The target is the ATP-dependent Clp protease adapter protein ClpS from Aliivibrio fischeri.

Target sequence: MSKLYEWISPDSDVLEQEKTELRPPSMYKVVLNNDDYTPMEFVVEVLDKFFSMDLEKATQLMLTVHYEGKAVCGTFTAEVAETKVAQVNTYSRDNEHPLLCTMEQA

Starting nanobody, numbered sequentially along its chain: QLQLVESGGGLVQAGGSMRLSCAASGTIEYYLVGWHRQAPGKQRELVAKILFVDIEYDDSVKGRFTISRDNTKNTVYLQMNSLKVEDTAVYYCAAERLWGSGLEYWGQGTQVTVSS

Co-folded model of the target and the binder:
């Protein structure tokens, strides 16, 4: 963990400080967003393919999205979350569906 | 498009039993399926709904009605026991799509008449 100290003085002896971050790595929620056009069978396929969800869990997630507009598919480190988002969105566009996957800090 | 066809309604004496069926034209497994009823002069009300193992009943039918599903036949059932005159209504099956803006499919309804 690097430590960054900062205190600022207008005089000529200002010292640059290094602050230390003492927290775990930031985690990100990978979120699937509702739309009016993506077929349900495609959504189920995506959840199985990229998030290892069985049919029951995929359906429960779809129910959450149905009532709340979006749902969390999983929580990951930034690099993994970015990969999941890219995989889902690329796969969706390749299949000509508007399904949108996003990420947000947990 | 999903088509729903109700059957099993008719005339029954109070205290009797009846089973309604809702046959779907395709897989119903991903749908939130419910039975609703509308008595003369009243608003349509939810009676029971099922999604996988999650089942809810209206308080007026708890302990008397049982909703169930057979995915191999794409059919949802409503077993109605200890029927009362106030259960007289047209019973409708509805299936709600879980993706999109809440698109619903409705059956034509089946009449249930409970005589005293």
């Amino acid at each position: 963990m690097s430590k960054l100290y900062e205190w600022i003085s207008p005089d000529s002896d200002v010292l640059e400080q290094e602050k230390t971050e003492l927290r775990p790595p930031s985690m990100y929620k990978v979120v699937l967003n509702n739309d009016d056009y993506t077929p349900m069978e495609f959504v189920v396929e995506v959840l199985d393919k990229f998030f290892s969800m069985d049919l029951e869990k995929a359906t429960q997630l779809m129910l959450t999205v149905h009532y709340e507009g979006k749902a969390v598919c999983g929580t990951f480190t930034a690099e993994v979350a970015e990969t999941k988002v890219a995989q889902v969105n690329t796969y969706s566009r390749d299949n000509e569906h508007p399904l949108l996957c996003t990420m947000e800090q947990a | 498009q999903l088509q729903l066809v109700e059957s099993g309604g008719g005339l029954v004496q109070a205290g009797g039993s009846m089973r309604l069926s809702c046959a779907a034209s395709g897989t119903i497994e991903y749908y939130l399926v419910g039975w609703h009823r509308q008595a003369p002069g009243k608003q349509r009300e939810l009676v029971a709904k099922i999604l996988f193992v999650d089942i809810e009943y209206d308080d007026s039918v708890k302990g008397r009605f049982t909703i169930s599903r057979d995915n191999t036949k794409n059919t949802v059932y409503l077993q109605m026991n200890s029927l009362k005159v106030e259960d007289t209504a047209v019973y409708y099956c509805a299936a709600e799509r879980l993706w999109g803006s809440g698109l619903e499919y409705w059956g034509q309804g089946t009449q249930v008449t409970v005589s005293s």

Every structure and binding effect described here is computed rather than measured.

The first mutant is p.Arg97Tyr + p.Gly100Asp, in the binder's CDR3. Arg97 touches target Met40 and hydrogen-bonds to the Thr38 backbone, while Gly100's backbone bonds to target Asn34 and Asp35. Predicted affinity falls, and no reliable pose emerges. An aspartate may be unwelcome beside this acidic loop, but either substitution could be responsible.

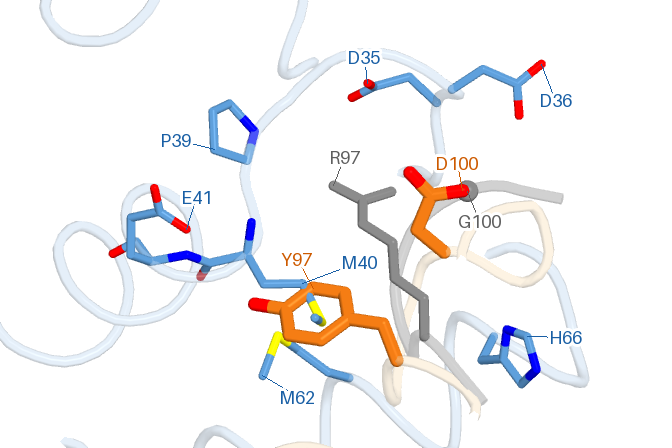
The p.Arg97Tyr + p.Gly100Asp sites with target Asp35, Asp36 and Met40; old side chains are gray, new ones orange and target residues blue. In every panel, a dashed line is a polar contact in that particular model; the discussion ignores those that don't recur across predictions.

In CDR1, p.Tyr30Ile replaces a ring that rests on target Met40 and Val44. The mutant is predicted to bind worse and cannot be placed with confidence. A shorter, branched side chain may fail to reach this hydrophobic patch.

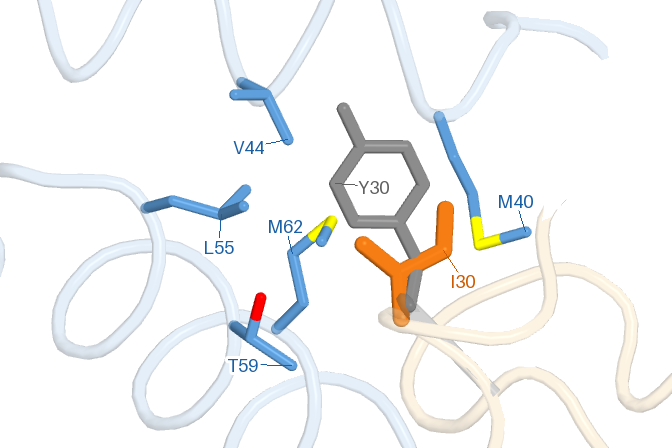
Binder p.Tyr30Ile with target Met40, Val44 and Leu55.

On its own, p.Arg97Ser removes the arginine that meets target Thr38 and Met40. It underperforms in silico. With the resulting pose uncertain, it is unclear whether losing those contacts is the cause.

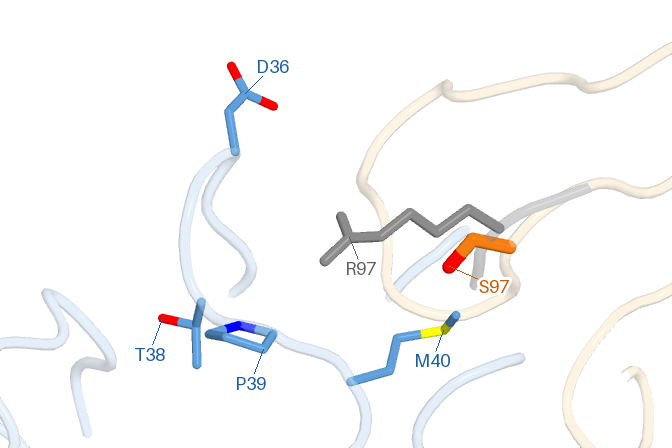
Binder p.Arg97Ser with target Thr38, Pro39 and Met40.

The pair p.Leu32Ser + p.Ser101Val changes a CDR1 leucine that grazes target Tyr67 and a CDR3 serine whose backbone hydrogen-bonds to target Asp36. It is predicted to be harmful, leaving no dependable pose. Branched valine might strain the loop, though its effect cannot be separated from the leucine's loss.

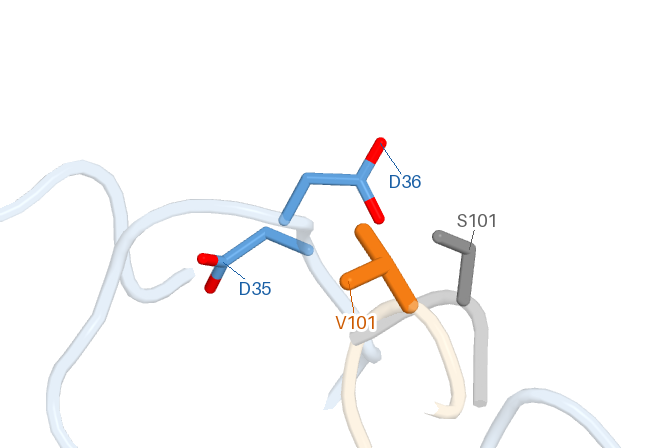
Binder p.Ser101Val with target Asp35 and Asp36.

With p.Tyr30Phe + p.Leu98Trp, the ring on target Met40 and Val44 loses its hydroxyl, and the CDR3 side chain against target Met62, Leu63 and His66 grows. The pair is expected to reduce affinity. The binding geometry is unresolved, but tryptophan crowding the target helix is one possibility.

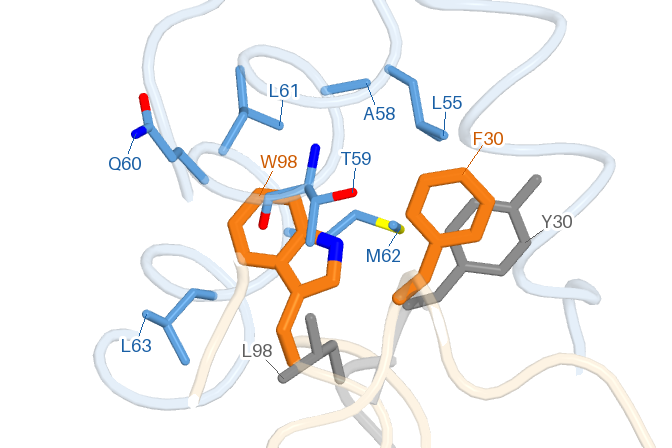
Binder p.Tyr30Phe + p.Leu98Trp with target Thr59, Met62 and Leu63.

Next, p.Tyr31Trp + p.Leu51Tyr enlarges a CDR1 residue touching target Met40 and a CDR2 residue touching target Thr59 and Leu63. Predicted affinity drops, and no convincing complex forms. Either larger ring could be too bulky.

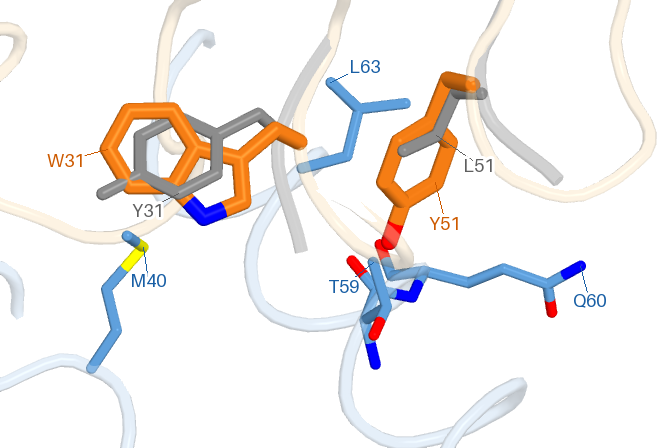
Binder p.Tyr31Trp + p.Leu51Tyr with target Met40, Thr59 and Leu63.

The substitution p.Tyr31Ile trades that same tyrosine on target Met40 for an aliphatic residue. It is predicted to be harmless but no improvement, so the start remains the working design. Ile31 makes no lasting contact, Arg97 loses its bond to target Thr38, and Leu98 leaves target Met62. A new hydrogen bond from binder Lys49 to target Tyr67 may compensate.

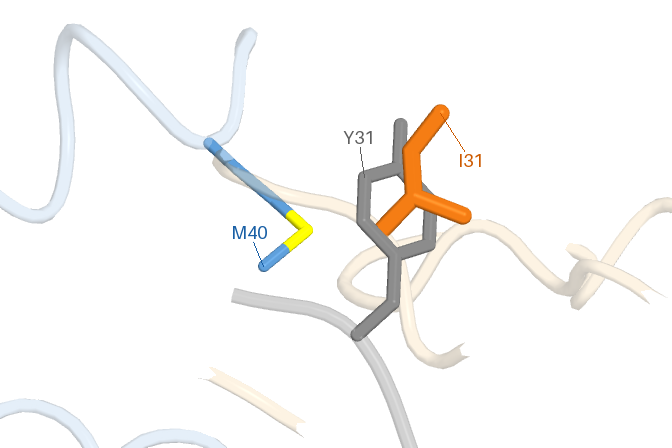
Binder p.Tyr31Ile with target Met40.

In CDR2, p.Leu51Arg puts a charge where leucine lies against target Thr59 and Leu63. This mutant is predicted to bind worse, with no trustworthy pose. Burying arginine on a largely nonpolar surface is probably costly.

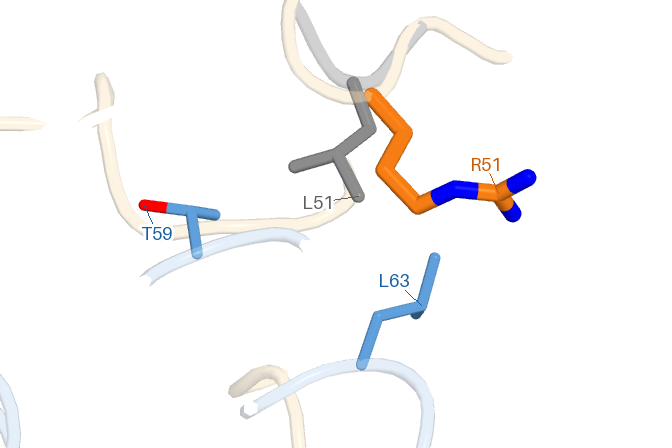
Binder p.Leu51Arg with target Thr59 and Leu63.

At the same position, p.Leu51Trp offers target Thr59 and Leu63 a large aromatic ring. It underperforms in silico, and its placement is uncertain. Hydrophobicity alone seems insufficient here, and shape probably matters too.

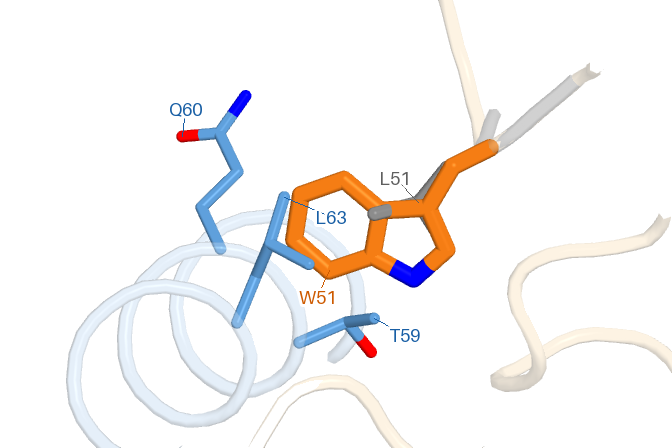
Binder p.Leu51Trp with target Thr59, Gln60 and Leu63.

The mutant p.Phe52Leu + p.Leu98Lys alters the CDR2 ring on target Leu55 and Thr59, along with the leucine on target Met62, Leu63 and His66. Predicted affinity falls, without a settled pose. Both substitutions could erode hydrophobic packing, one by shrinking and the other by adding charge.

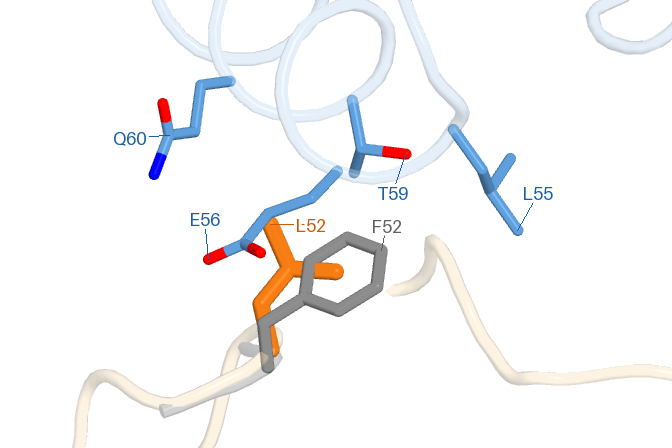
Binder p.Phe52Leu with target Leu55, Glu56 and Thr59.

Farther along CDR2, p.Asp54Val replaces an aspartate that has no consistent target contact. Predicted affinity rises sharply, and this becomes the working design. Val54 sits against target Glu56, Thr59 and Gln60, and binder Leu51 and Phe52 both reach target Met40. Leu51 gives up target Leu63, while Arg97 and Gly100 lose their bonds to target Thr38 and Asn34. Valine likely helps by adding a surface that fits the helix and removing a negative charge near target Glu56.

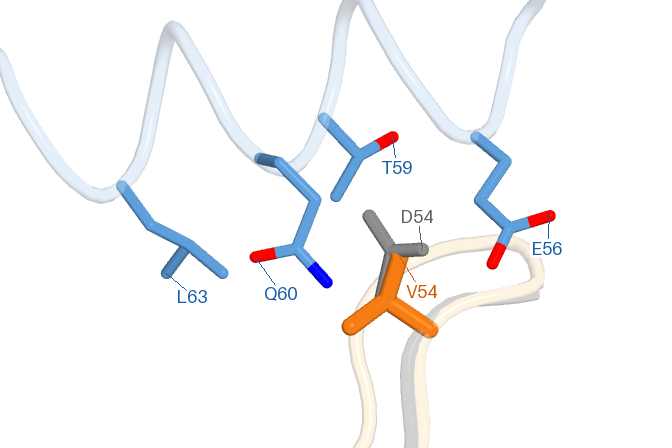
Binder p.Asp54Val with target Glu56, Thr59 and Gln60.

From there, p.Val54Asp + p.Ile55Thr exchanges the valine on target Glu56, Thr59 and Gln60 for aspartate and changes a neighbor with no stable contact. The pair is predicted to be harmful. Asp54 only brushes target Gln60, Thr55 stays unengaged, and binder Tyr31 meets target Met40 as Leu51 and Phe52 leave it. This fits a preference for valine at 54, although Thr55 may contribute.

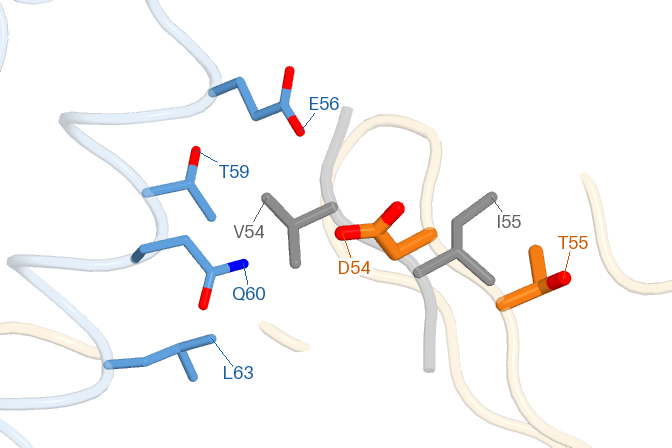
Binder p.Val54Asp + p.Ile55Thr with target Glu56, Thr59 and Gln60.

The substitution p.Leu51Phe changes a leucine that now touches target Met40 and Thr59. It is expected to reduce affinity. Phe51 contacts target Thr59, Met62 and Leu63, but neither it nor Phe52 holds target Met40, and binder Trp99 loses a hydrogen bond to target Asp35. As with the other large residues tried here, bulk may disturb the surrounding fit.

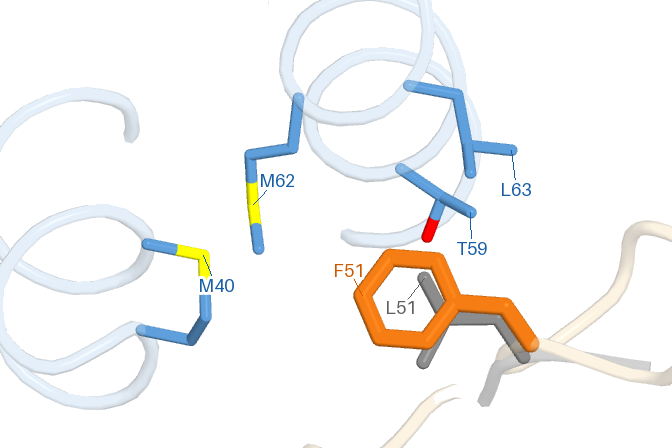
Binder p.Leu51Phe with target Met40, Thr59, Met62 and Leu63.

Next door, p.Phe52Met puts a flexible chain in place of the ring spanning target Met40, Val44, Leu55 and Thr59. The mutant is predicted to bind worse. Met52 keeps all of these except Met40, which binder Leu51 and Leu98 also lose. A broad, rigid ring probably fills this patch better.

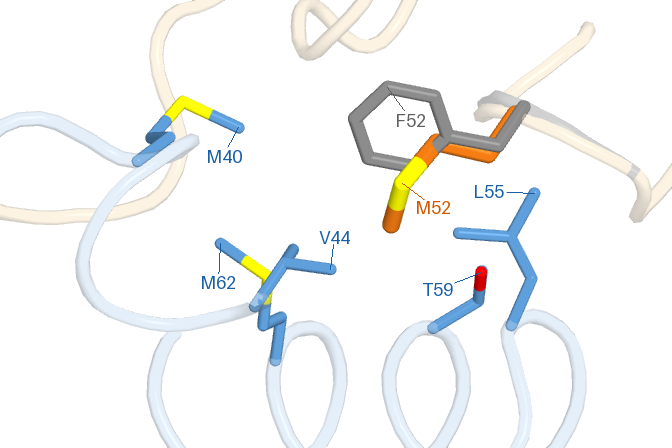
Binder p.Phe52Met with target Met40, Val44, Leu55 and Thr59.

With p.Phe52Tyr, the ring on that same patch gains a hydroxyl. Predicted affinity falls. Tyr52 retains target Met40 and Leu55 but loses Val44 and Thr59, suggesting that the polar tip is hard to accommodate.

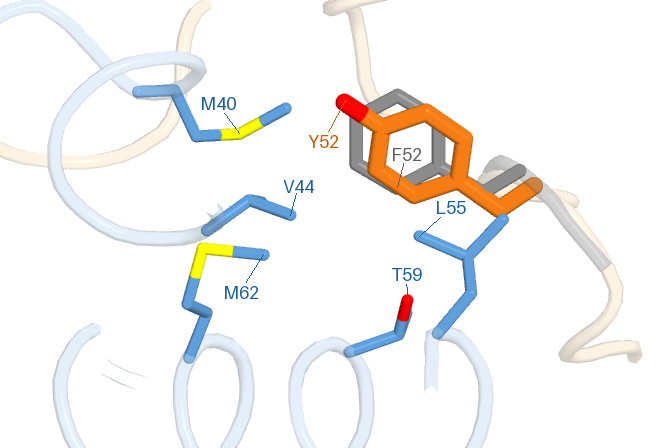
Binder p.Phe52Tyr with target Met40, Val44, Leu55 and Thr59.

Back in CDR3, p.Arg97Gly + p.Gly100Ser replaces an arginine now salt-bridged to target Glu41 and a glycine that skims target Asn34, Asp35 and Asp36. The mutant outperforms the working design in silico, and both substitutions are kept. Gly97 lightly touches target His66, as Ser100 does target Asp35 and Asp36. Leu51 regains target Leu63, and Trp99 picks up target Thr38 while losing its bond to Asp35. These contacts do not clearly explain the gain, and neither substitution can be credited alone.

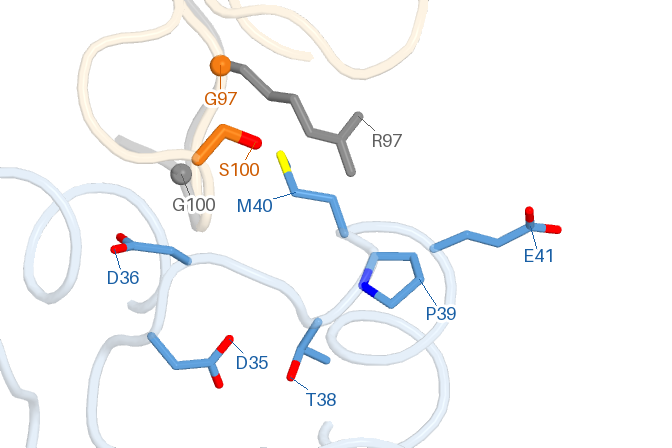
Binder p.Arg97Gly + p.Gly100Ser with target Asp35, Asp36 and Glu41.

The next pair is p.Trp99Phe + p.Ser101Gly. Trp99 nestles among target Leu32, Asn34, Asp35, Thr38, Val43, Met62, Val65 and Leu99 and hydrogen-bonds to the Asn33 backbone, while Ser101 rests on target Asp36. Predicted affinity falls steeply, and no credible pose remains. Phenylalanine would fill less of this pocket and cannot donate that hydrogen bond, though this pair alone cannot assign blame.

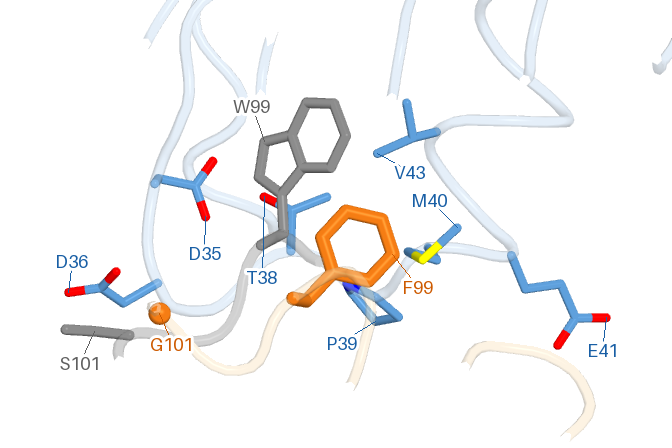
Binder p.Trp99Phe + p.Ser101Gly with target Asp35, Asp36, Thr38 and Val43.

Taken alone, p.Ser101Gly removes the side chain beside target Asp36. It is predicted to be helpful and joins the working design. Gly101 hydrogen-bonds to that aspartate through its backbone, perhaps because glycine lets the loop turn more freely. This points to p.Trp99Phe as the likely cause of the preceding loss.

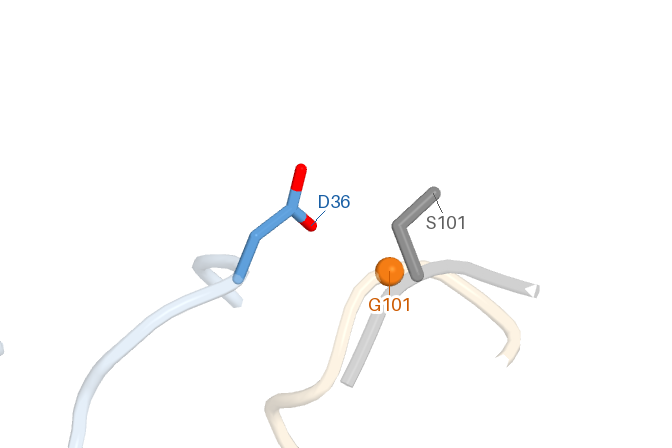
Binder p.Ser101Gly with target Asp36.

In CDR2, p.Val53Tyr enlarges a residue lying against target Leu55 and Glu56. The mutant is predicted to bind worse. Tyr53 keeps only Leu55, and binder Phe52 loses target Met62, so the added ring may displace its neighbor.

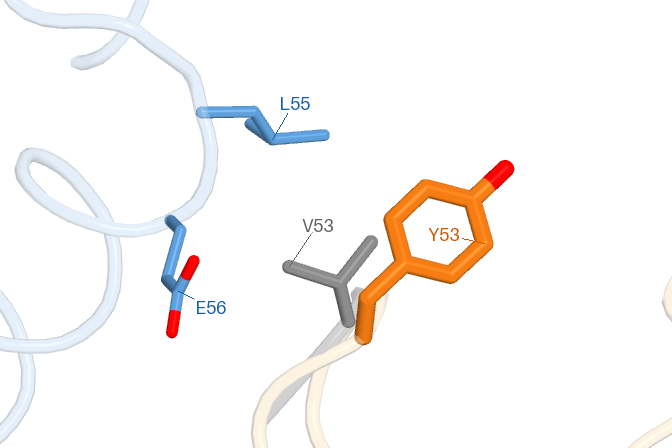
Binder p.Val53Tyr with target Leu55 and Glu56.

The best design overall carries p.Asp54Val + p.Arg97Gly + p.Gly100Ser + p.Ser101Gly. It has a confidently modelled interface and is predicted to bind far better than the start.

Final sequence: QLQLVESGGGLVQAGGSMRLSCAASGTIEYYLVGWHRQAPGKQRELVAKILFVVIEYDDSVKGRFTISRDNTKNTVYLQMNSLKVEDTAVYYCAAEGLWSGGLEYWGQGTQVTVSS

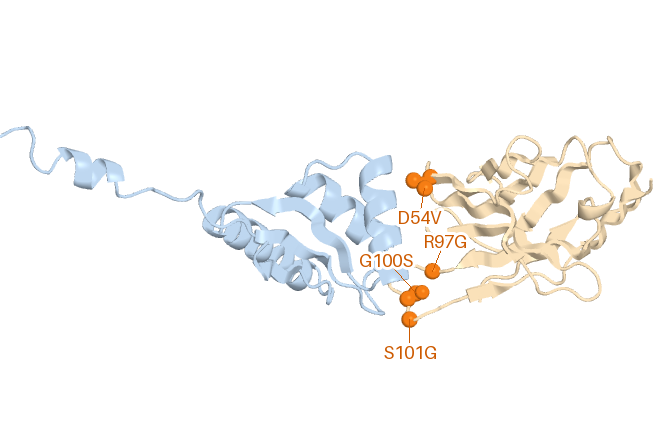
The final complex, with the target pale blue, the binder pale orange and side chains that differ from the start as orange spheres.

Against ClpS, the predictions favor a binder that covers the target's helices with well-fitted hydrophobic side chains. In CDR2, that means leucine at 51, phenylalanine at 52 on the patch around target Met40, Val44 and Leu55, and compact valines at 53 and 54. In CDR3, they favor tryptophan at 99 to fill the pocket and bond to the target backbone, with Leu98 against target Met40, Met62 and His66. Small residues suit the surrounding loop: Gly97 and Ser100 as a pair, and Gly101 by target Asp36. Binder Tyr30 adds cover over target Met40, while Lys49 and Glu96, neither of them varied, hydrogen-bond to target Tyr67 and His66 respectively.

The predictions argue against aspartate at 54, extra bulk or charge at 51, tyrosine at 53, a flexible or hydroxyl-bearing replacement at 52, isoleucine at 30 and, most likely, a smaller ring at 99.